Nanobody design against a putative tRNA methyltransferase

The target is a putative tRNA (cytidine(34)-2'-O)-methyltransferase, and the binder is a nanobody.

Target sequence: MALHVVLFQPEIPANTGNIARTCAATNTALHLIRPLGFSTDDKMLRRAGLDYWEFVNIHYYDSLDHFFQQNQNGDFYYITKFGKRYYTSYDFSDPSKEIFFIFGRETTGLPKELLAENEDRCLRIPMTENVRALNLSNTAAILVYEALRQQSFHGLS

Starting nanobody: QVKLEESGGGLVQAGGSLRLSCAASGRTSIIFSVGWFRQTPGKERELVAAIYLEDGSTHYADSVKGRFTISRDNAKSTVYLQMNSLKPEDTAVYYCAAYRRLKPQGYWGPGTQVTVSS

Folding the sequences together gives this model.
């Protein structure tokens, strides 16, 4: 499997737990960049993802720079409301590539410096003006399943 | 532009030691971190050790903890990998890579071969 979800300093344990469920269902690796806003023993995390956490390949990192060094061959995409292109604009169809979808903090998103250095890889999910953002777990599911759709859901039924 | 050159590779018997050097030239002031990587035929490059030049903090792969040490000189233009207690499994081409802050793309050296015979 060539799909990866990356959470930068996630703050809300229920969101991370729900994302872990999506990752378990799709054989997607989960990457968590510290600091986390919760303990991995947190009751809400266990409640939201207790049956699924053990089925996910989970990796931890102390910084974005550490993450990039560990994953130097990756194709990185930054999911942000500031992205100039829709999340559907890139080719995710090659299952041999290591594709990483990077999501920011629930409150403040991804660091502005990161986005400025990577503008051509910043993607947005189009939405109406009635909401400021979708829940983090929904955005992760949308990106994972768009990539899977492009791969014709290979290995899933 | 940053240019990197590795040196210190070669043939060594199991249990022996080597010290690799990564010399940086050009616009070295933009370097935030340096990593040592290795690659065996048919496998992807793997991070072996990293050093952050701002605070000197380090990271090591589990397979080399306690045997390898990454360090830098006072001029911060050369980074070293001291490799002790070498095993045949450590045989690989070793690369250094320098990174700007928050950029996934690194500047890479051409690599140096390390061969550990039994």
């Amino acid at each position: 499997m060539a799909l990866h979800v990356v959470l930068f300093q996630p703050e809300i344990p229920a969101n991370t737990g729900n994302i872990a469920r999506t990752c378990a269902a799709t054989n997607t690796a989960l990457h968590l960049i510290r600091p986390l806003g919760f303990s991995t023993d947190d009751k809400m995390l266990r409640r939201a993802g207790l049956d699924y956490w053990e089925f996910v390949n989970i990796h931890y990192y102390d910084s974005l720079d550490h993450f990039f060094q560990q994953n130097q061959n990756g194709d990185f995409y930054y999911i942000t409301k500031f992205g100039k292109r829709y999340y559907t604009s890139y080719d995710f169809s090659d299952p041999s590539k290591e594709i990483f979808f990077i999501f920011g903090r629930e409150t403040t998103g991804l660091p502005k410096e990161l986005l400025a250095e990577n503008e051509d890889r910043c993607l947005r999910i189009p939405m109406t003006e009635n909401v400021r953002a979708l829940n983090l777990s929904n955005t992760a599911a949308i990106l994972v399943y768009e990539a899977l759709r492009q791969q014709s859901f290979h290995g899933l039924s | 532009q940053v240019k990197l050159e590795e040196s210190g590779g070669g043939l060594v018997q199991a249990g022996g030691s080597l010290r690799l050097s990564c010399a940086a030239s050009g616009r070295t002031s933009i370097i935030f971190s340096v990593g040592w990587f290795r690659q065996t035929p048919g496998k992807e490059r793997e991070l072996v050790a990293a050093i952050y030049l701002e605070d000197g903090s380090t990271h090591y792969a589990d397979s080399v903890k306690g045997r390898f040490t990454i360090s830098r000189d006072n001029a911060k233009s050369t980074v070293y990998l001291q490799m002790n207690s070498l095993k045949p499994e450590d045989t690989a081409v070793y690369y250094c890579a320098a990174y700007r802050r928050l950029k996934p793309q690194g500047y890479w050296g051409p690599g140096t071969q390390v061969t550990v015979s039994s």

Numbering runs sequentially along each chain, with no antibody scheme. The target's site spans two helical stretches, one carrying Leu64, Asp65, His66, Phe68, Gln69 and Gln70, the other Glu113, Leu114, Glu117 and Asn118. Strand residues Phe76 and Tyr78 and loop residues Asp62, Ser63, Gln72, Asn73 and Pro111 complete it.

Every structure and binding verdict here comes from computation, not from experiment. Each design makes one swap in the nanobody and is compared with the working design, the best so far.

Design 1. What does Pro104Ile do in CDR3, where the proline rests against the target's Phe68 and Phe76? Result: The design ranks lower, and no reliable binding pose emerges. Isoleucine is also hydrophobic, but it lacks the ring that restrains proline's backbone, so the loop may hold its shape less well.

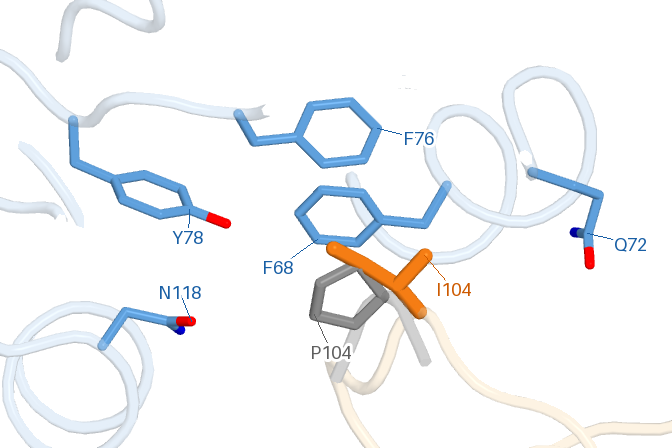
Pro104Ile near target Phe68 and Phe76, with the old side chain gray, the new one orange and target residues blue. Only one of the repeated predictions is pictured each time, with dashes for its possible hydrogen bonds; the discussion ignores those that don't recur across predictions.

Design 2. CDR3's Leu102 lies against the target's Leu64, Glu113 and Leu114, and its backbone hydrogen-bonds to Asp65. How does Leu102Lys fare? Result: Predicted affinity falls sharply, and the binder cannot be placed with confidence. Despite the acids nearby, a charged side chain is probably a poor partner for the target's leucines.

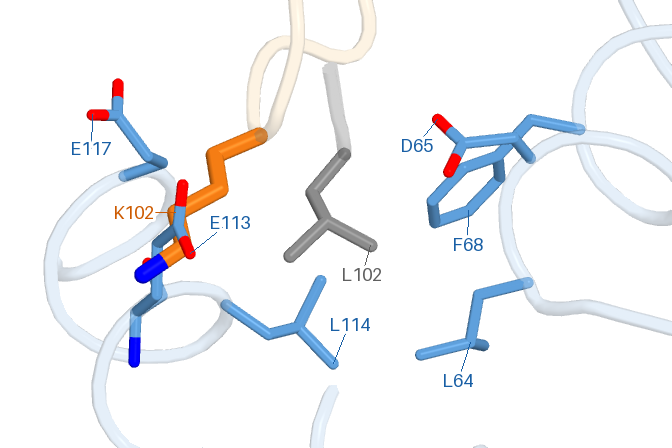
Leu102Lys, overlaid on the earlier design's pose, near target Leu64, Asp65, Glu113 and Leu114.

Design 3. Ser33 in CDR1 hydrogen-bonds to the target's Gln69. What follows from Ser33Thr? Result: It ranks lower, with an uncertain pose. Threonine keeps a hydroxyl, but its extra methyl may crowd the spot or turn that hydroxyl away from its partner.

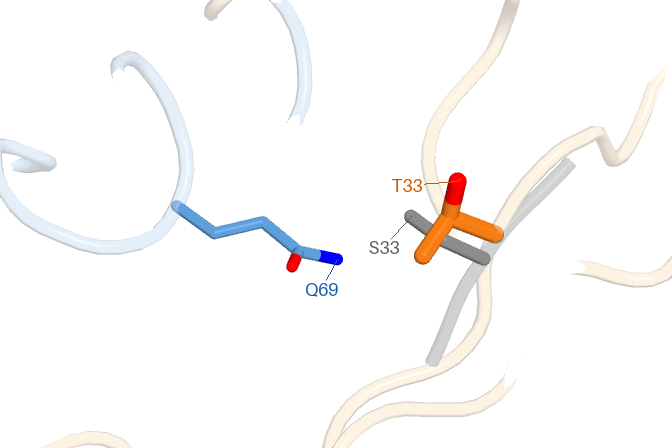
Ser33Thr beside target Gln69.

Design 4. Tyr99 in CDR3 leans on the target's Gln69. What happens when Tyr99Phe removes its hydroxyl? Result: Predicted affinity rises, and this becomes the working design. Phe99 contacts both Gln69 and Gln72 of the target, and the backbone of binder Pro104 gains a hydrogen bond to Gln72. The plain ring may let the loop settle closer to these glutamines.

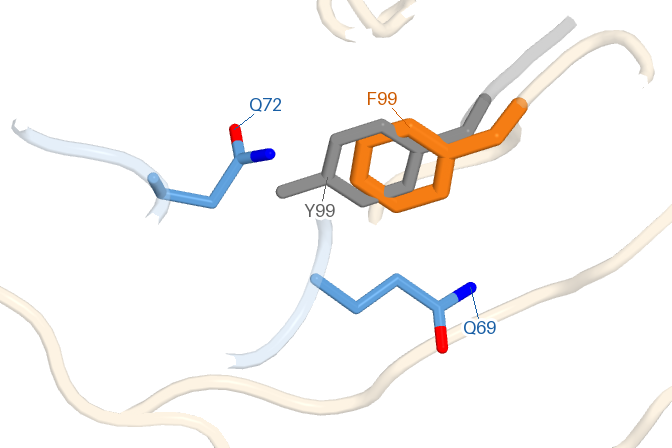
Tyr99Phe with target Gln69 and Gln72.

Design 5. Arg101 in CDR3 forms a salt bridge with the target's Glu113. What is the effect of Arg101Ile? Result: The design ranks far lower and has no dependable pose. A branched hydrocarbon cannot pair with an acid, and probably suits this negatively charged surface badly.

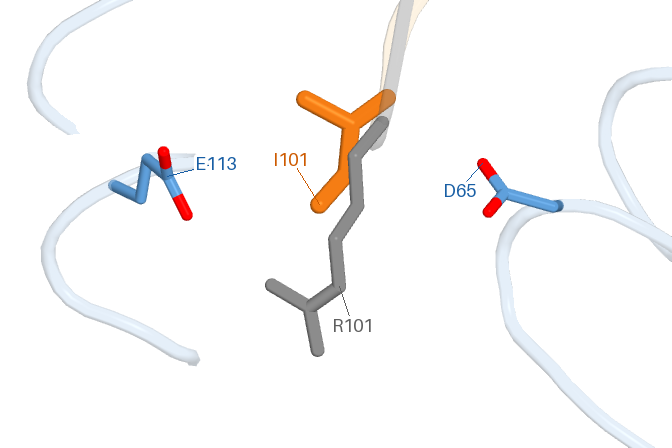
Arg101Ile near target Asp65 and Glu113.

Design 6. How does Leu102Phe change things, given the leucine's contacts with target Leu64, Glu113 and Leu114 and its backbone bond to Asp65? Result: Predicted affinity rises sharply, and the swap is carried forward. Phe102 keeps those contacts, reaches the target's Pro111 and adds a backbone hydrogen bond to Asn118. The salt bridge to target Glu117 passes from binder Lys103 to Arg100. The larger ring seems to fill this hydrophobic patch more completely.

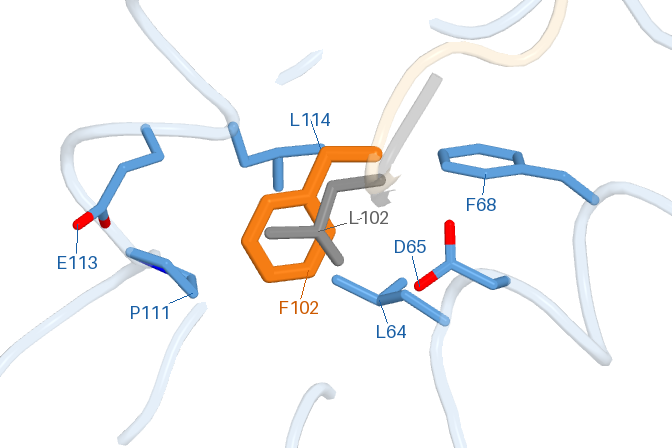
Leu102Phe among target Leu64, Asp65, Pro111, Glu113 and Leu114.

Design 7. Ala50 in CDR2 only grazes the target's Gln69. What does the extra bulk of Ala50Phe bring? Result: The design ranks lower. The new ring meets the target's His66 and Gln69, but binder Tyr52 gives up its packing on His66 and its hydrogen bond to Gln69, bonding instead to Ser63 and the His66 backbone. Binder Glu44 also loses packing against target Asn73. The ring appears to gain its contacts by displacing a neighbor.

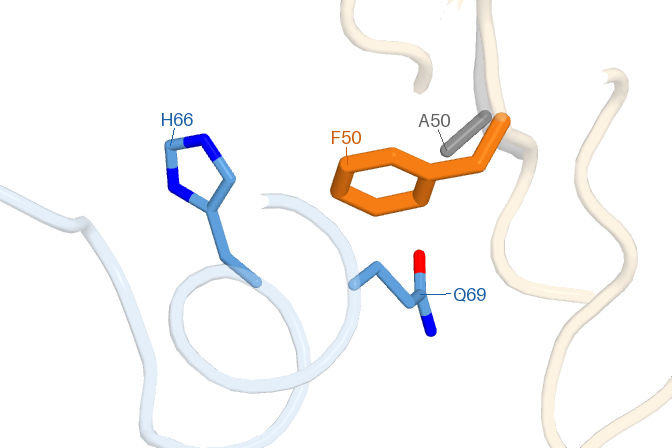
Ala50Phe beside target His66 and Gln69.

Design 8. Phe102 covers the target's Leu64, Pro111, Glu113 and Leu114. What comes of trimming it with Phe102Ala? Result: Predicted affinity falls steeply, and the pose becomes uncertain. Alanine could in principle make the same backbone hydrogen bonds, so the side chain's packing is probably what anchors this position.

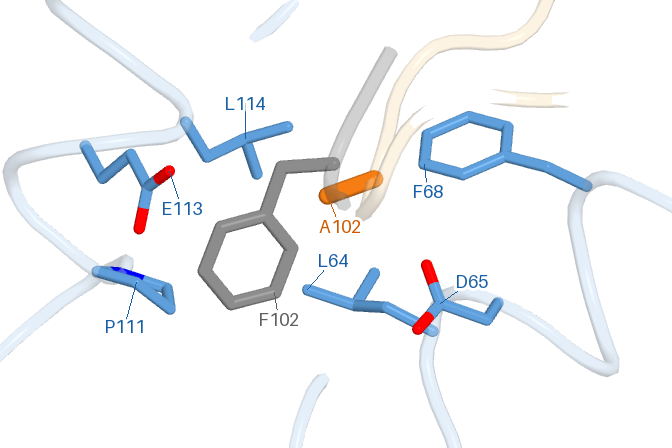
Phe102Ala facing target Leu64, Pro111, Glu113 and Leu114.

Design 9. Pro104 now pairs its contacts on target Phe68 and Phe76 with a backbone bond to Gln72. How does Pro104Ile do in this setting? Result: Again it ranks lower. Ile104 keeps those interactions and also packs against Gln72, but the loop's other contacts shift. Binder Phe102 loses its bond to target Asn118, while Lys103 takes the Glu117 salt bridge from Arg100 and loses its bond to that residue's backbone. This suggests that proline helps position its neighbors.

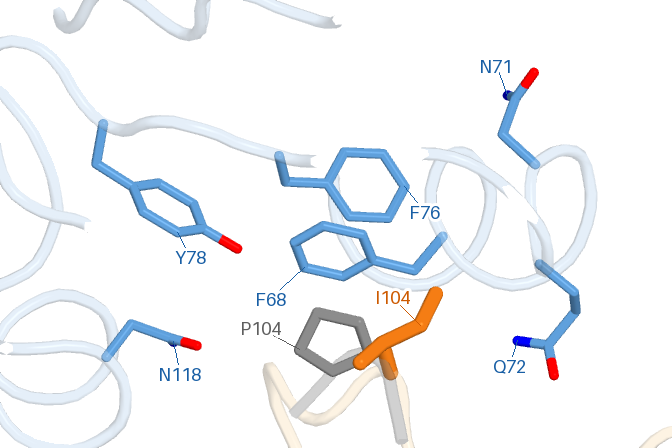
Pro104Ile near target Phe68, Gln72, Phe76 and Asn118.

Design 10. Arg100 in CDR3 holds a salt bridge to the target's Glu117. Where does Arg100Tyr rank? Result: It ranks lower than the working design. Tyr100 merely brushes target Asp65, and although binder Lys103 now packs against Glu117, binder Glu44 and Tyr52 lose packing on target Asn73 and His66 respectively. Losing the charge pair is the likeliest cause.

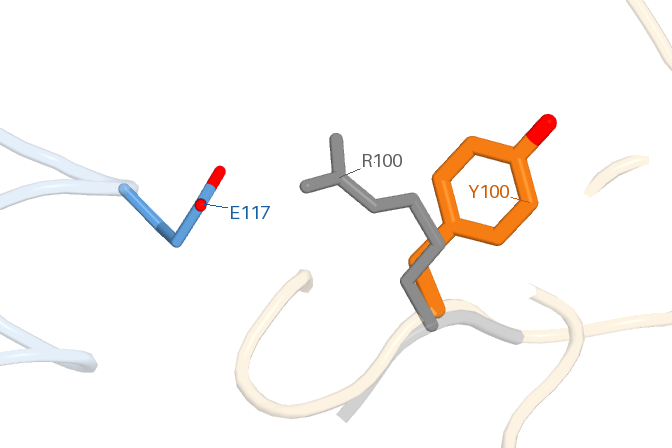
Arg100Tyr near target Glu117.

Design 11. What does Pro104Asp do, putting an acid where proline meets target Phe68 and Phe76 and bonds through its backbone to Gln72? Result: Predicted affinity falls a long way. Asp104 still touches both rings but hydrogen-bonds to the Asn73 backbone in place of Gln72. In the binder's framework, Glu44 loses its hold on target Asn73, and Leu47 its contact with Gln69. A charge against aromatic rings probably adds to the cost of losing proline's stiffness.

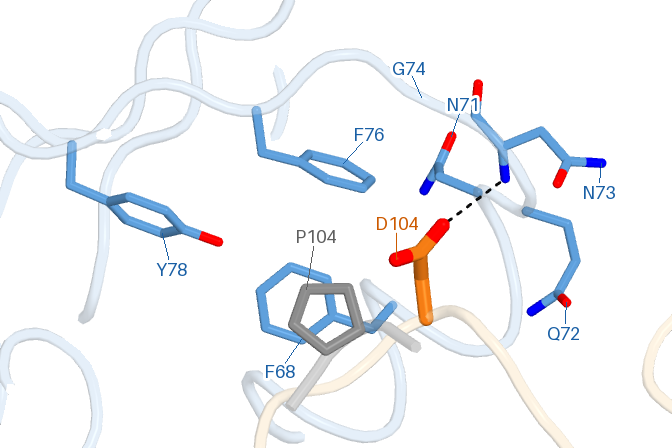
Pro104Asp with target Phe68, Gln72, Asn73 and Phe76.

Design 12. Phe102Gln puts a neutral amide in place of the ring lying on target Leu64, Pro111, Glu113 and Leu114. How does it compare? Result: It ranks far lower, with no trustworthy pose. Together with the lysine and alanine results, this suggests that the patch needs a large nonpolar surface, which length alone does not supply.

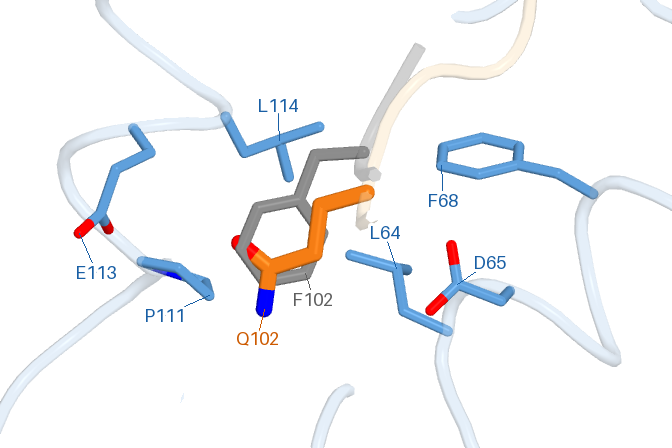
Phe102Gln near target Leu64, Pro111, Glu113 and Leu114.

Design 13. Tyr52 in CDR2 sits against the target's His66 and Gln69 and hydrogen-bonds to the latter. What happens with Tyr52Phe? Result: Predicted affinity rises, making this the new working design. Phe52 gives up Gln69 and lies against the target's Asp65 and His66. The hydrogen bond may have been worth little, since a hydroxyl must shed water to form one, and the ring may sit better without it.

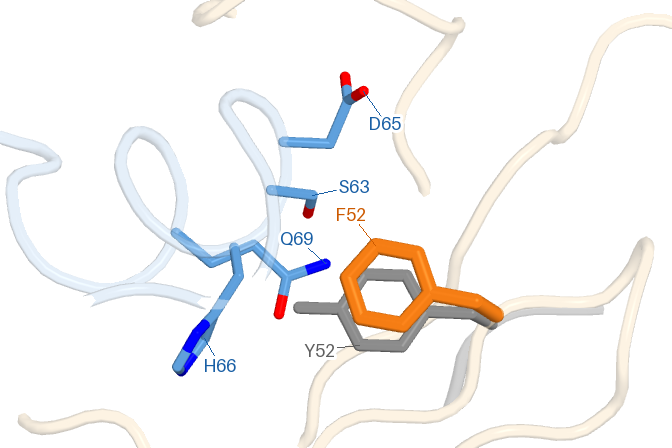
Tyr52Phe with target Asp65, His66 and Gln69.

Design 14. Phe102 now contacts target Pro111, Glu113 and Leu114, with backbone bonds to Asp65 and Asn118. What does adding a hydroxyl through Phe102Tyr change? Result: The ranking is about level, and phenylalanine stays. Tyr102 keeps all of these interactions and also touches the target's Leu64. The aromatic ring seems to be what counts, with the hydroxyl simply tolerated.

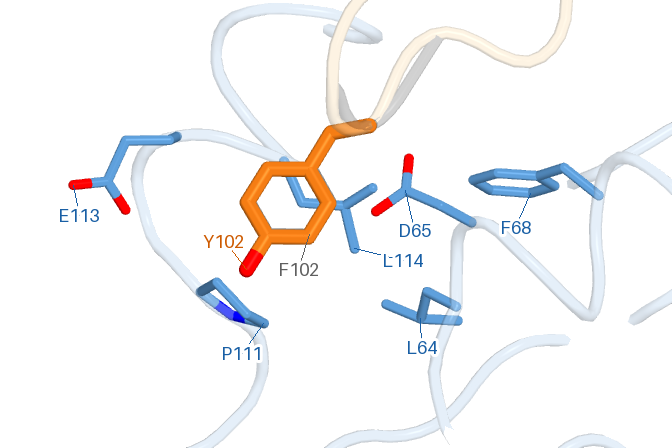
Phe102Tyr among target Leu64, Asp65, Pro111, Glu113 and Leu114.

Design 15. What does Phe102Leu do, returning the starting residue to the ring's place against target Pro111, Glu113 and Leu114? Result: The design ranks far lower. Leu102 touches the target's Leu64 but loses Pro111 and the backbone bond to Asn118. Binder Arg101 and Lys103 gain salt bridges to target Glu113 and Glu117, while Arg100 loses its own. The new charge pairs apparently cannot make up for the ring, in agreement with design 6.

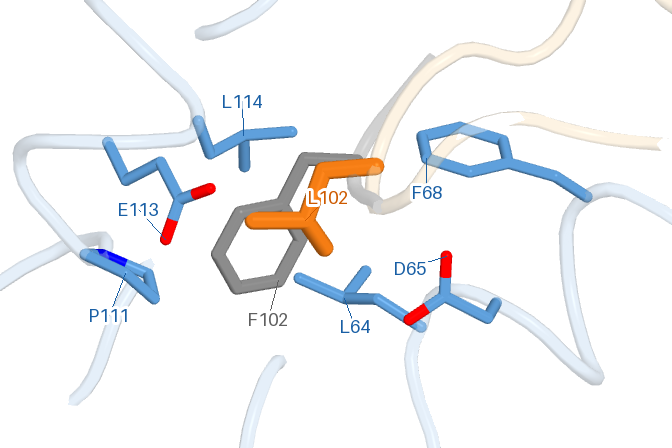
Phe102Leu near target Leu64, Pro111, Glu113 and Leu114.

Design 16. How does Arg100His fare in place of the arginine that pairs with the target's Glu117? Result: Predicted affinity falls sharply. His100 touches Glu117 without forming a salt bridge, and binder Phe37 loses contact with target Gln69. Histidine is shorter and mostly uncharged at neutral pH, so, like tyrosine, it probably cannot supply the charge this position needs.

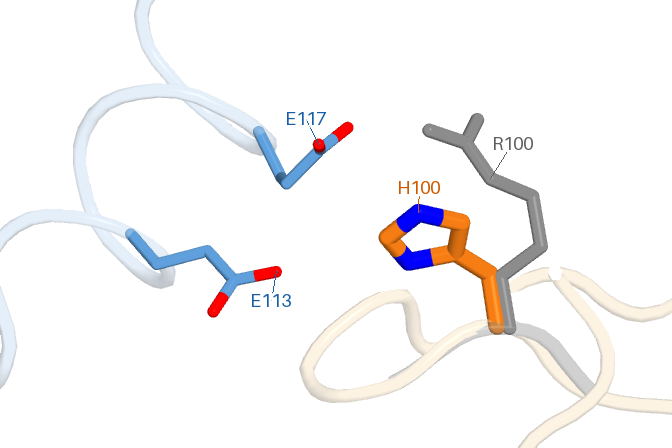
Arg100His near target Glu113 and Glu117.

Design 17. In the working design, Arg101 makes only glancing contact with target Asp65, Glu113 and Glu117. What follows from Arg101Ser? Result: It ranks far lower. Ser101 gains a hydrogen bond to Asp65, but binder His59 loses target Asp62 and His66, and binder Phe37 loses Gln69. Arginine's slight contacts do not explain so large a drop, though its charge may attract the surrounding acids from a distance.

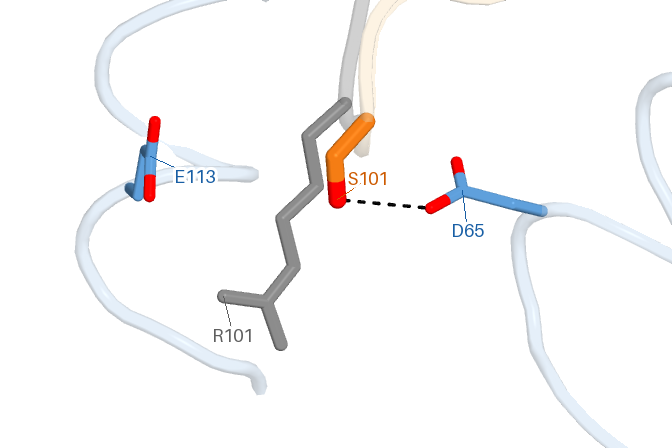
Arg101Ser near target Asp65 and Glu113.

Design 18. What about Arg101Lys, which exchanges the arginine skimming those same target acids for another basic residue? Result: Predicted affinity is essentially unchanged, and arginine stays. Lys101 lightly touches the target's Asp65 and Glu117. Since lysine holds level where isoleucine and serine drop far behind, a long, positively charged side chain seems to matter more than any particular contact.

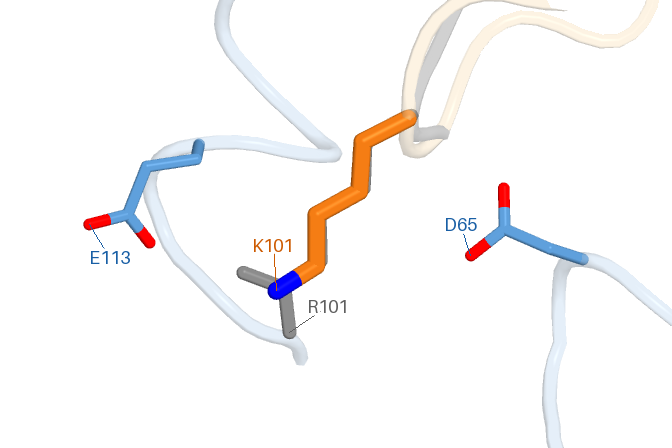
Arg101Lys near target Asp65 and Glu113.

The best design overall is design 13, which carries Tyr52Phe + Tyr99Phe + Leu102Phe. It ranks far higher than the starting nanobody, and its interface is predicted with confidence.

Final nanobody: QVKLEESGGGLVQAGGSLRLSCAASGRTSIIFSVGWFRQTPGKERELVAAIFLEDGSTHYADSVKGRFTISRDNAKSTVYLQMNSLKPEDTAVYYCAAFRRFKPQGYWGPGTQVTVSS

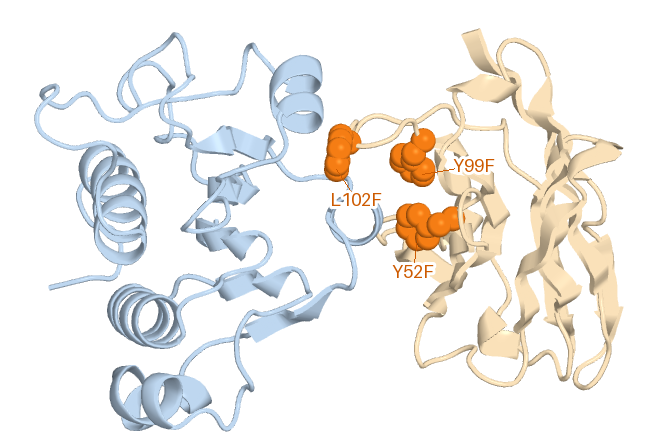
The whole final complex, with the target pale blue, the binder pale orange and the side chains that differ from the start shown as orange spheres.

What does this target want from a binder? The predictions favor an interface anchored by CDR3, above all by an aromatic ring at binder position 102. Phenylalanine or tyrosine there covers the target's Pro111, Glu113 and Leu114 while the backbone bonds to Asp65 and Asn118. Beside it, they favor positive charge facing the target's acids: arginine at 100 for Glu117, and arginine or lysine at 101. Proline is preferred at 104, against the target's Phe68 and Phe76.

Along the target's other helix, the predictions favor phenylalanine over tyrosine at binder position 52, against Asp65 and His66, and at 99, against Gln69 and Gln72. The small binder residues Ser33 and Ala50 are best left as they are. Binder Phe32, Phe37, Glu44, Leu47, His59, Lys103 and Trp108 also make contacts, but no swap tests them.

The predictions argue against small, aliphatic, amide or charged side chains at binder position 102, losing the positive charge at 100 or 101, isoleucine or especially aspartate at 104, and extra bulk at 33 or 50. A new contact is not enough on its own, as several swaps gain one yet rank lower while contacts elsewhere are lost.